# Mutating a minibinder against dihydrofolate reductase

The binder covered a patch of helices and loops on an arthropod dihydrofolate reductase, where exposed hydrophobic side chains lay among lysines and arginines. All structures and binding effects described here were computed, not measured.

Target sequence: MTKKIALVAACCRSNGIGKDGTLPWRLKSEMDFFTRITSTVLDSAPGLSGDEQIKKNAVIMGVRTYMSIPPRFRPLKHRVNVVLSRTINEAPAGVEYLFRSLDDAIKTLSDMSNIDQLYIIGGSEVYQESIAHPACDLIFLTKIDADFDCDRFFPSIDPNQYEDITDEKLLPKYQNLIDQYSIPLDVQTENGLSFRYHLYKHQHDVYEIQMDSNGS

Starting minibinder, 89 residues: MLSLADQFAADRDSPEAIALFRRLYDEYRARFLSDDEDAGAPPEVMAIKEQLFDVFEVLSDLTAEEIEERLGIKGGAASMYLQFKEVDE

Modelled complex:
Amino acid sequence: MTKKIALVAACCRSNGIGKDGTLPWRLKSEMDFFTRITSTVLDSAPGLSGDEQIKKNAVIMGVRTYMSIPPRFRPLKHRVNVVLSRTINEAPAGVEYLFRSLDDAIKTLSDMSNIDQLYIIGGSEVYQESIAHPACDLIFLTKIDADFDCDRFFPSIDPNQYEDITDEKLLPKYQNLIDQYSIPLDVQTENGLSFRYHLYKHQHDVYEIQMDSNGS
Amino acid sequence: MLSLADQFAADRDSPEAIALFRRLYDEYRARFLSDDEDAGAPPEVMAIKEQLFDVFEVLSDLTAEEIEERLGIKGGAASMYLQFKEVDE
Repeated sequence: MTKKIALVAACCRSNGIGKDGTLPWRLKSEMDFFTRITSTVLDSAPGLSGDEQIKKNAVIMGVRTYMSIPPRFRPLKHRVNVVLSRTINEAPAGVEYLFRSLDDAIKTLSDMSNIDQLYIIGGSEVYQESIAHPACDLIFLTKIDADFDCDRFFPSIDPNQYEDITDEKLLPKYQNLIDQYSIPLDVQTENGLSFRYHLYKHQHDVYEIQMDSNGS
Repeated sequence: MLSLADQFAADRDSPEAIALFRRLYDEYRARFLSDDEDAGAPPEVMAIKEQLFDVFEVLSDLTAEEIEERLGIKGGAASMYLQFKEVDE
């Protein structure tokens, strides 16, 4: 059986995530947050065997997203860099695994004892496929309270399937998860911009209904 | 023959280097839409990207705003490069 996946993204007020292969905003702390979330191995994967040795997280992305990283900084350090593509035949330099589909990536990576968490880091098409996938459990979404001209967007999050567990009303139920990821809950300010970190969690009963219709 | 980055290393204010940078930057932006998530960019677009990023490395002692003003460019490319550099270090 397979690991869950988590999406990690930042978006502006209109759900924009990028322009011309770059980020429209300048938020060092948000980049630090992205790096911390995707790099931190949790060690507490429930129900796994006792072969949890030295582990890394996987970061899963499309070809365009990987190539938008400046060559000096590829691959993203301390993480297994994974690319999805239906058309290229060789993994780009620094990419440890190339898969033809999200399903194949999840199945194969789930069997690897050196892999802890599976993070989806873009782009728009990969986010859209991933958010609809039965394995999607968490969405780390930084929301920037500003407008930017964007050409790429984050998909809508269905409120019937996901709860914003950073909402004050839900914190008593989910405080351990918020603490596990050290999610800052207050409004952040940097470079004249206001933003918040949000964490969405898939509702268990909605997920079970979908799994019953697809797999039971 | 000096790369564009070497030209900036020799003279940060070279009008010829700045003009060449701007032409390459405009060409990159015009061709960005040919990139797709599945296939990536053509080799010549990648070569342009590398030249632009090499210049940002040479100028990386400046802020993104100073780089943008000096080069007469807009957008987030310099800022993104510097943020990756800072996280990598």

Binder helix 5 lay across target M31, I69, P70 and F73, while helix 3 met target M67, P71 and R72. Helix 2 and the loop after it reached target D20, R64 and S85 to T87. Each design was made from, and compared with, the incumbent, the best binder up to that point.

## Design 1: E37P

With E37P, the binder was predicted to bind worse. Binder loop residue E37 had hydrogen-bonded to target T65 and to the backbone of V63, R64 and G123. Proline, which has neither a backbone NH nor a polar side chain, kept only a contact with target E125. Losing those bonds probably mattered in this arrangement of the loop.

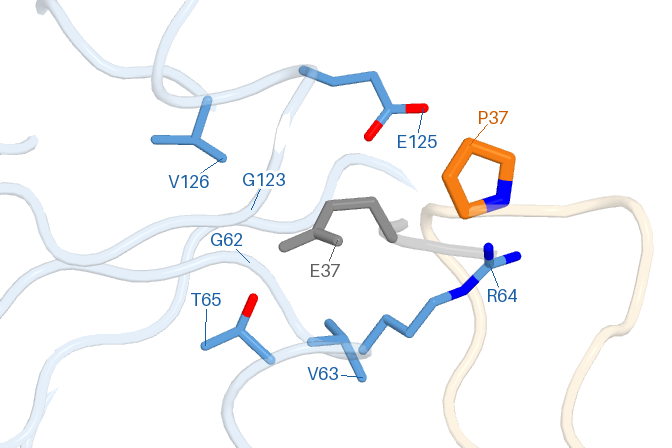
E37P near target V63, R64, T65 and G123, with the old side chain gray, the new one orange and target residues blue. In every panel, a dashed line is a polar contact in that particular model; the discussion ignores those that don't recur across predictions.

## Design 2: D11N/E37P

Versus the incumbent, D11N/E37P was expected to be the weaker binder. Binder position 11 had no lasting target contact as either residue. Proline again gave up the hydrogen bonds of E37, and a new salt bridge from binder D38 to target R86 apparently did not compensate.

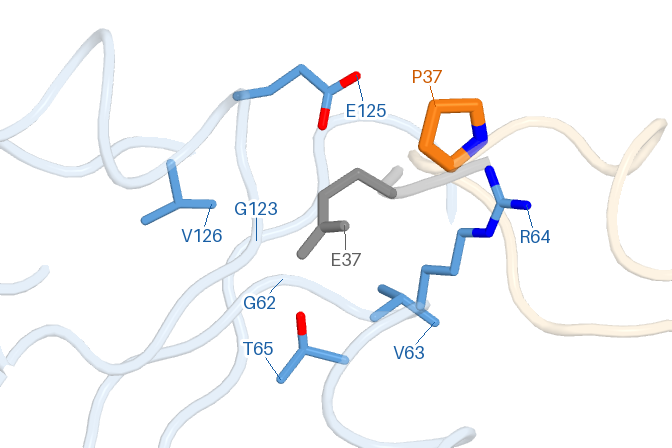
E37P with target V63, R64, T65 and E125.

## Design 3: E50L/Y81Q/F84M

Of the incumbent and E50L/Y81Q/F84M, the incumbent was by far the better predicted binder. The variant could not be placed reliably on the target. Binder E50 had rested against target P71, while Y81 and F84 in helix 5 had covered target P70 and F73. Removing both rings from this hydrophobic patch was a plausible cause, though no mutation was isolated.

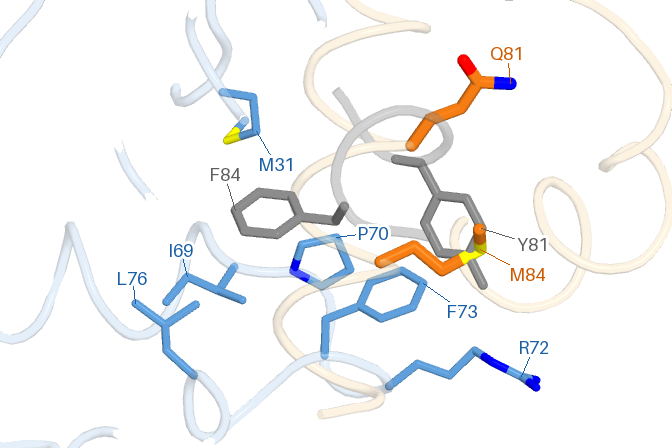
F84M and Y81Q, laid onto the earlier pose, with target I69, P70 and F73.

## Design 4: D36E/D38E/F84G

Against the incumbent, D36E/D38E/F84G lost heavily on predicted affinity. Its position on the target was also uncertain. Binder D36 had only grazed target R64, but D38 had hydrogen-bonded along target S85 to T87, where a longer side chain might not fit. Glycine removed the F84 ring and tends to destabilize helices. Either change could have contributed.

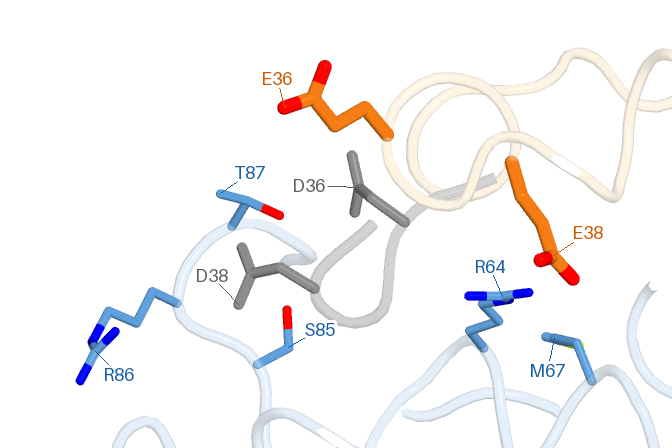
D38E and D36E, laid onto the earlier pose, with target R64, S85, R86 and T87.

## Design 5: D88E

After D88E, the binder was expected to bind as before. At the end of binder helix 5, D88 had touched target F73 and formed a salt bridge with K77. Glutamate kept the F73 contact, made a backbone hydrogen bond to target K77 and paired with R79 instead, apparently an even trade.

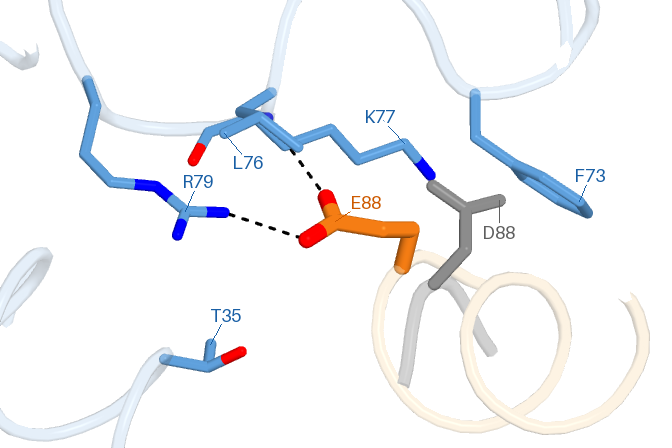
D88E with target F73, K77 and R79.

## Design 6: E37Y/E65V

With E37Y/E65V, the modelled complex seemed more loosely bound. Tyrosine left the partners of binder E37 to lie against target L84, R86 and V126 and hydrogen-bond to E129. Neighboring binder D38 lost its hold on target S85, suggesting that the bulky ring displaced the loop. Binder position 65, in helix 4, only brushed target R26 before and after.

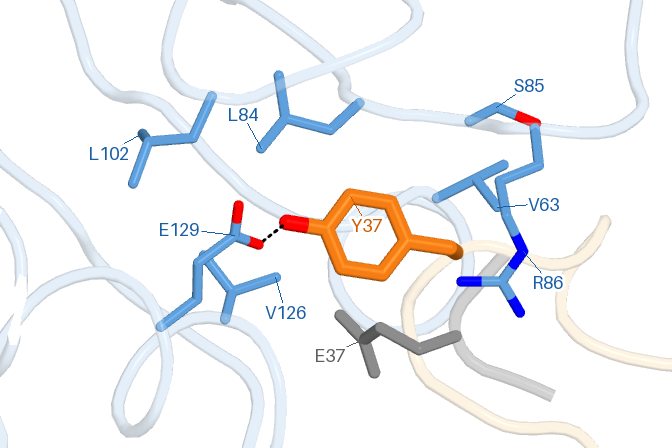
E37Y with target L84, S85, R86, V126 and E129.

## Design 7: M46Q

With M46Q, the binder was predicted to bind better. In binder helix 3, methionine had simply leaned on target M67. Glutamine kept that contact and added a hydrogen bond to the M67 backbone, which an amide can donate and methionine's side chain cannot. Binder E50 also gained a salt bridge with target R74. This design became the incumbent.

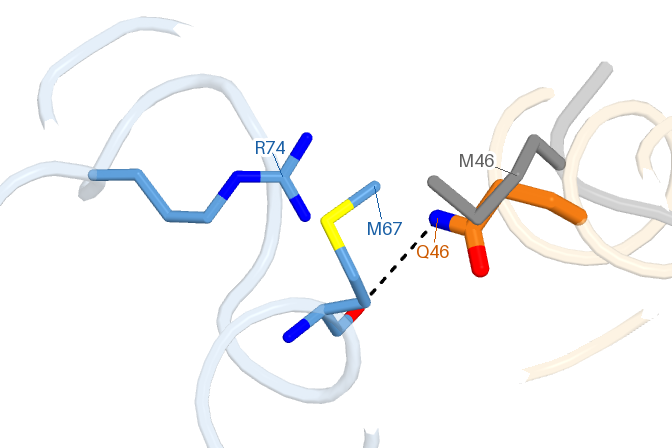
M46Q with target M67 and R74.

## Design 8: E50N

Versus the incumbent, E50N was computed to be an equally good binder. Asparagine in binder helix 3 still touched target P71 but gave up the salt bridge with R74. That pairing therefore seemed to be worth little, as is common where water competes for charged groups. The incumbent kept E50.

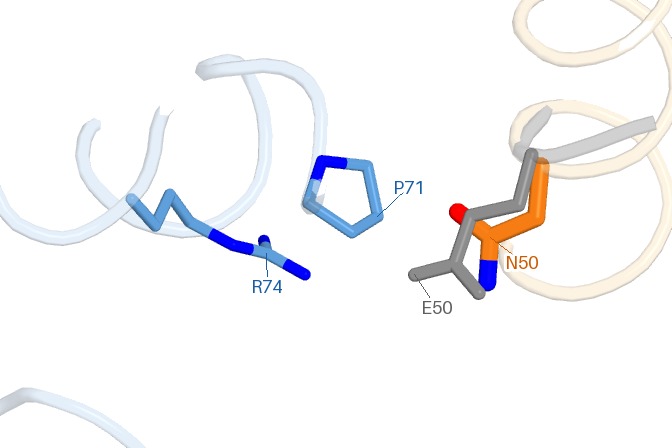
E50N with target P71 and R74.

## Design 9: K49Q/D88L

Of the incumbent and K49Q/D88L, the better predicted binder was the variant. Binder K49, in helix 3, had scarcely reached target M67 and S68. Glutamine hydrogen-bonded to the target's M67 backbone and to R74, and lay against P71. A neutral amide plausibly suited an arginine neighbor better than a positive lysine did.

Binder L88 lost the salt bridge with target K77 but offered F73 a hydrophobic partner. The gain could not be divided between the mutations, and both were carried forward.

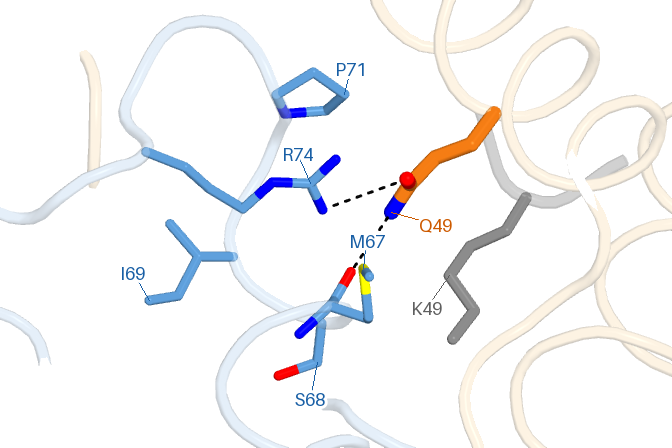
K49Q with target M67, P71 and R74.

## Design 10: D6E/E37P/F56L

Against the incumbent, D6E/E37P/F56L tied on predicted affinity. Binder positions 6 and 56, in helices 1 and 3, stayed clear of the target. In this incumbent, binder E37 no longer bonded to target V63, T65 or G123. It retained a backbone bond to target R64 and paired with R152, but sat near the like-charged E125. Proline kept only the E125 contact, perhaps shedding as much repulsion as attraction.

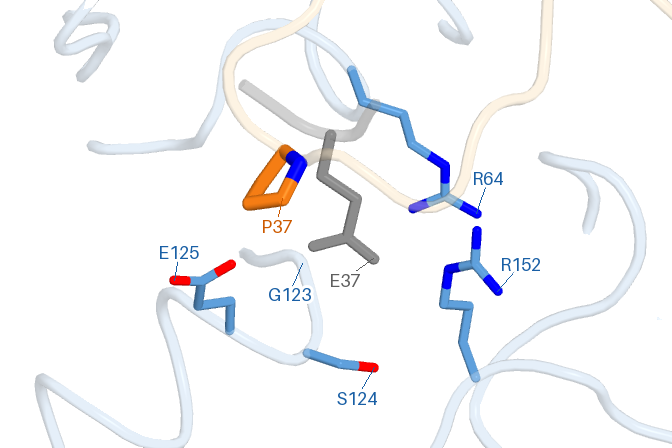
E37P with target R64, E125 and R152.

## Design 11: Q49H

After Q49H, the binder was predicted to bind more loosely. Histidine preserved the hydrogen bond to the target's M67 backbone and the P71 contact, but lost the bond to R74. The rigid ring apparently could not serve both partners as glutamine had. Binder L33 and D38 also lost backbone hydrogen bonds, so the cost may not have been purely local.

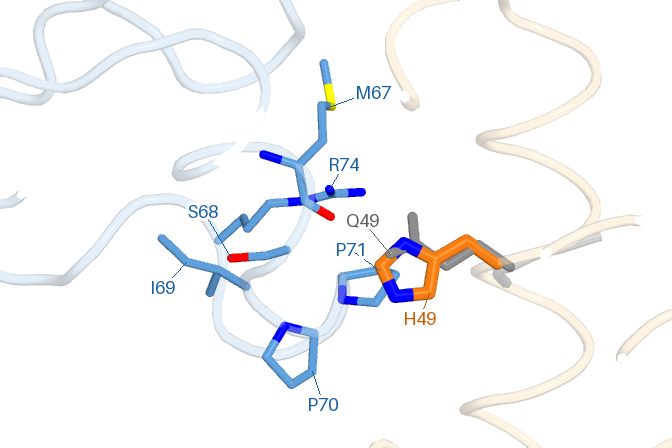
Q49H with target M67, P71 and R74.

## Design 12: F53D/G76N/F84A

With F53D/G76N/F84A, the modelled complex seemed more loosely bound. Binder F53, in helix 3, had covered target P70 and P71, which aspartate hardly reached. Binder A84 still touched target P70 and F73 but lost M31 and I69. In a binder loop, N76 gained a hydrogen bond to the backbone of target L23 and a contact with P24. The lost aromatic surface probably outweighed those additions.

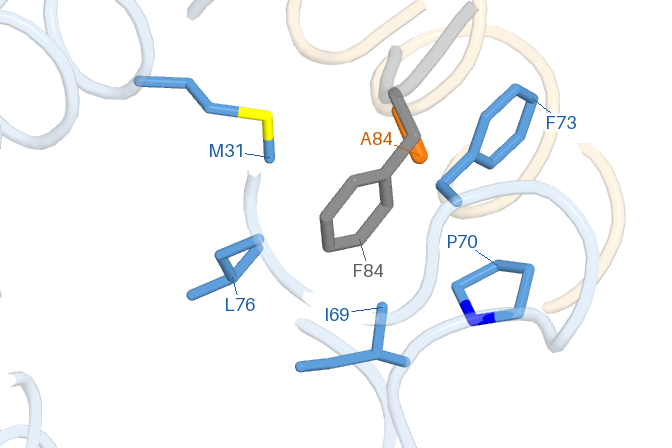
F84A with target M31, I69, P70 and F73.

## Design 13: D6E/E37P

With D6E/E37P, the binder was predicted to bind equally well. Binder position 6 remained away from the interface, and P37 only skimmed target V63 and R64, giving up the R152 salt bridge. The outcome matched design 10, suggesting that F56L had mattered little there.

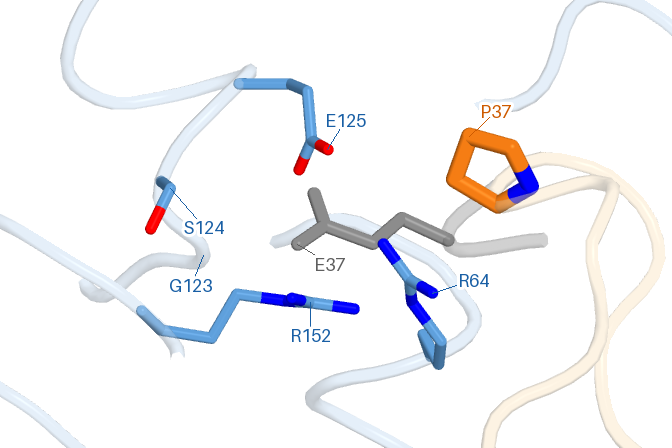
E37P with target R64, E125 and R152.

## Design 14: E37P

Versus the incumbent, E37P alone was expected to be an equally good binder. Proline touched target E125 and lost the bonds to R64 and R152. The same mutation had been unfavorable in design 1, where binder E37 held a richer hydrogen-bond network. Its cost thus seemed to depend on the rest of the binder.

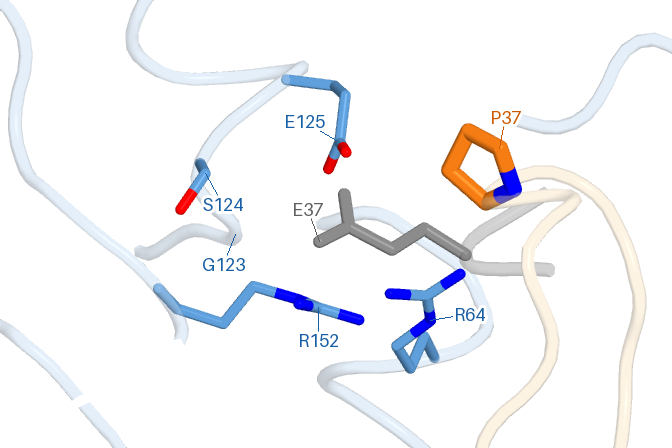
E37P beside target R64, E125 and R152.

## Design 15: D26E/E37P/P42D

Of the incumbent and D26E/E37P/P42D, the better predicted binder was the variant. Binder P37 made only glancing contact with target V63 and R64, while binder F32 gained contacts with target R64 and S68, and the backbone of binder D36 bonded to R64. Neither binder position 26, in helix 2, nor loop position 42 touched the target steadily, before or after.

Since E37P alone had tied, the other mutations presumably contributed, but their own contacts did not explain how. All three were kept.

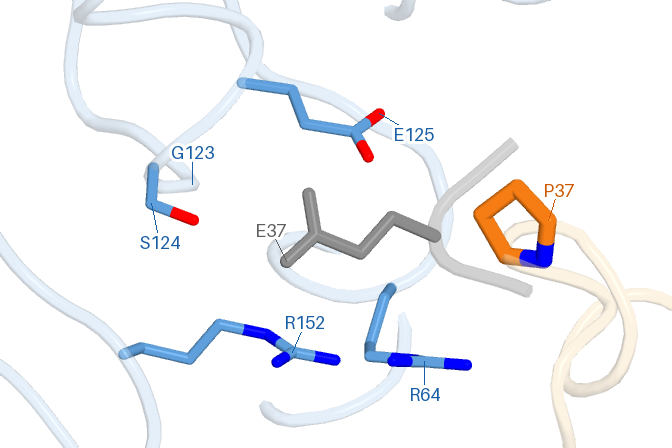
E37P with target R64, E125 and R152.

## The resulting binder

Design 15 was the best overall, with a confidently modelled interface and far better predicted binding than the start. It carried D26E/E37P/P42D/M46Q/K49Q/D88L.

Final sequence: MLSLADQFAADRDSPEAIALFRRLYEEYRARFLSDDPDAGADPEVQAIQEQLFDVFEVLSDLTAEEIEERLGIKGGAASMYLQFKEVLE

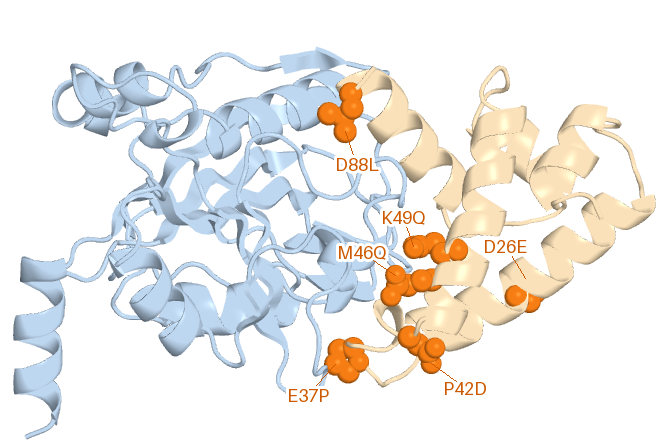
The final complex, with the target pale blue, the binder pale orange and side chains that differ from the start shown as orange spheres.

## What this target wants

The predictions favored aromatic side chains at binder positions 53, 81 and 84, covering the target's I69, P70, P71 and F73. Every design that removed any of these rings fared worse, although each carried several mutations.

They also favored glutamine at binder positions 46 and 49. Q49 bridged the target's M67 backbone and R74, while Q46 ended up touching M67 without its earlier hydrogen bond. Binder R29 paired with target D20, E57 paired with R72, and D38 held S85 and T87, though none was tested alone. The salt bridges of binder positions 50 and 88 seemed dispensable.

The predictions argued against histidine at binder position 49 and, less directly, tyrosine at 37. Proline at 37 was best avoided while glutamate there anchored the loop, and was tolerated once that network had thinned.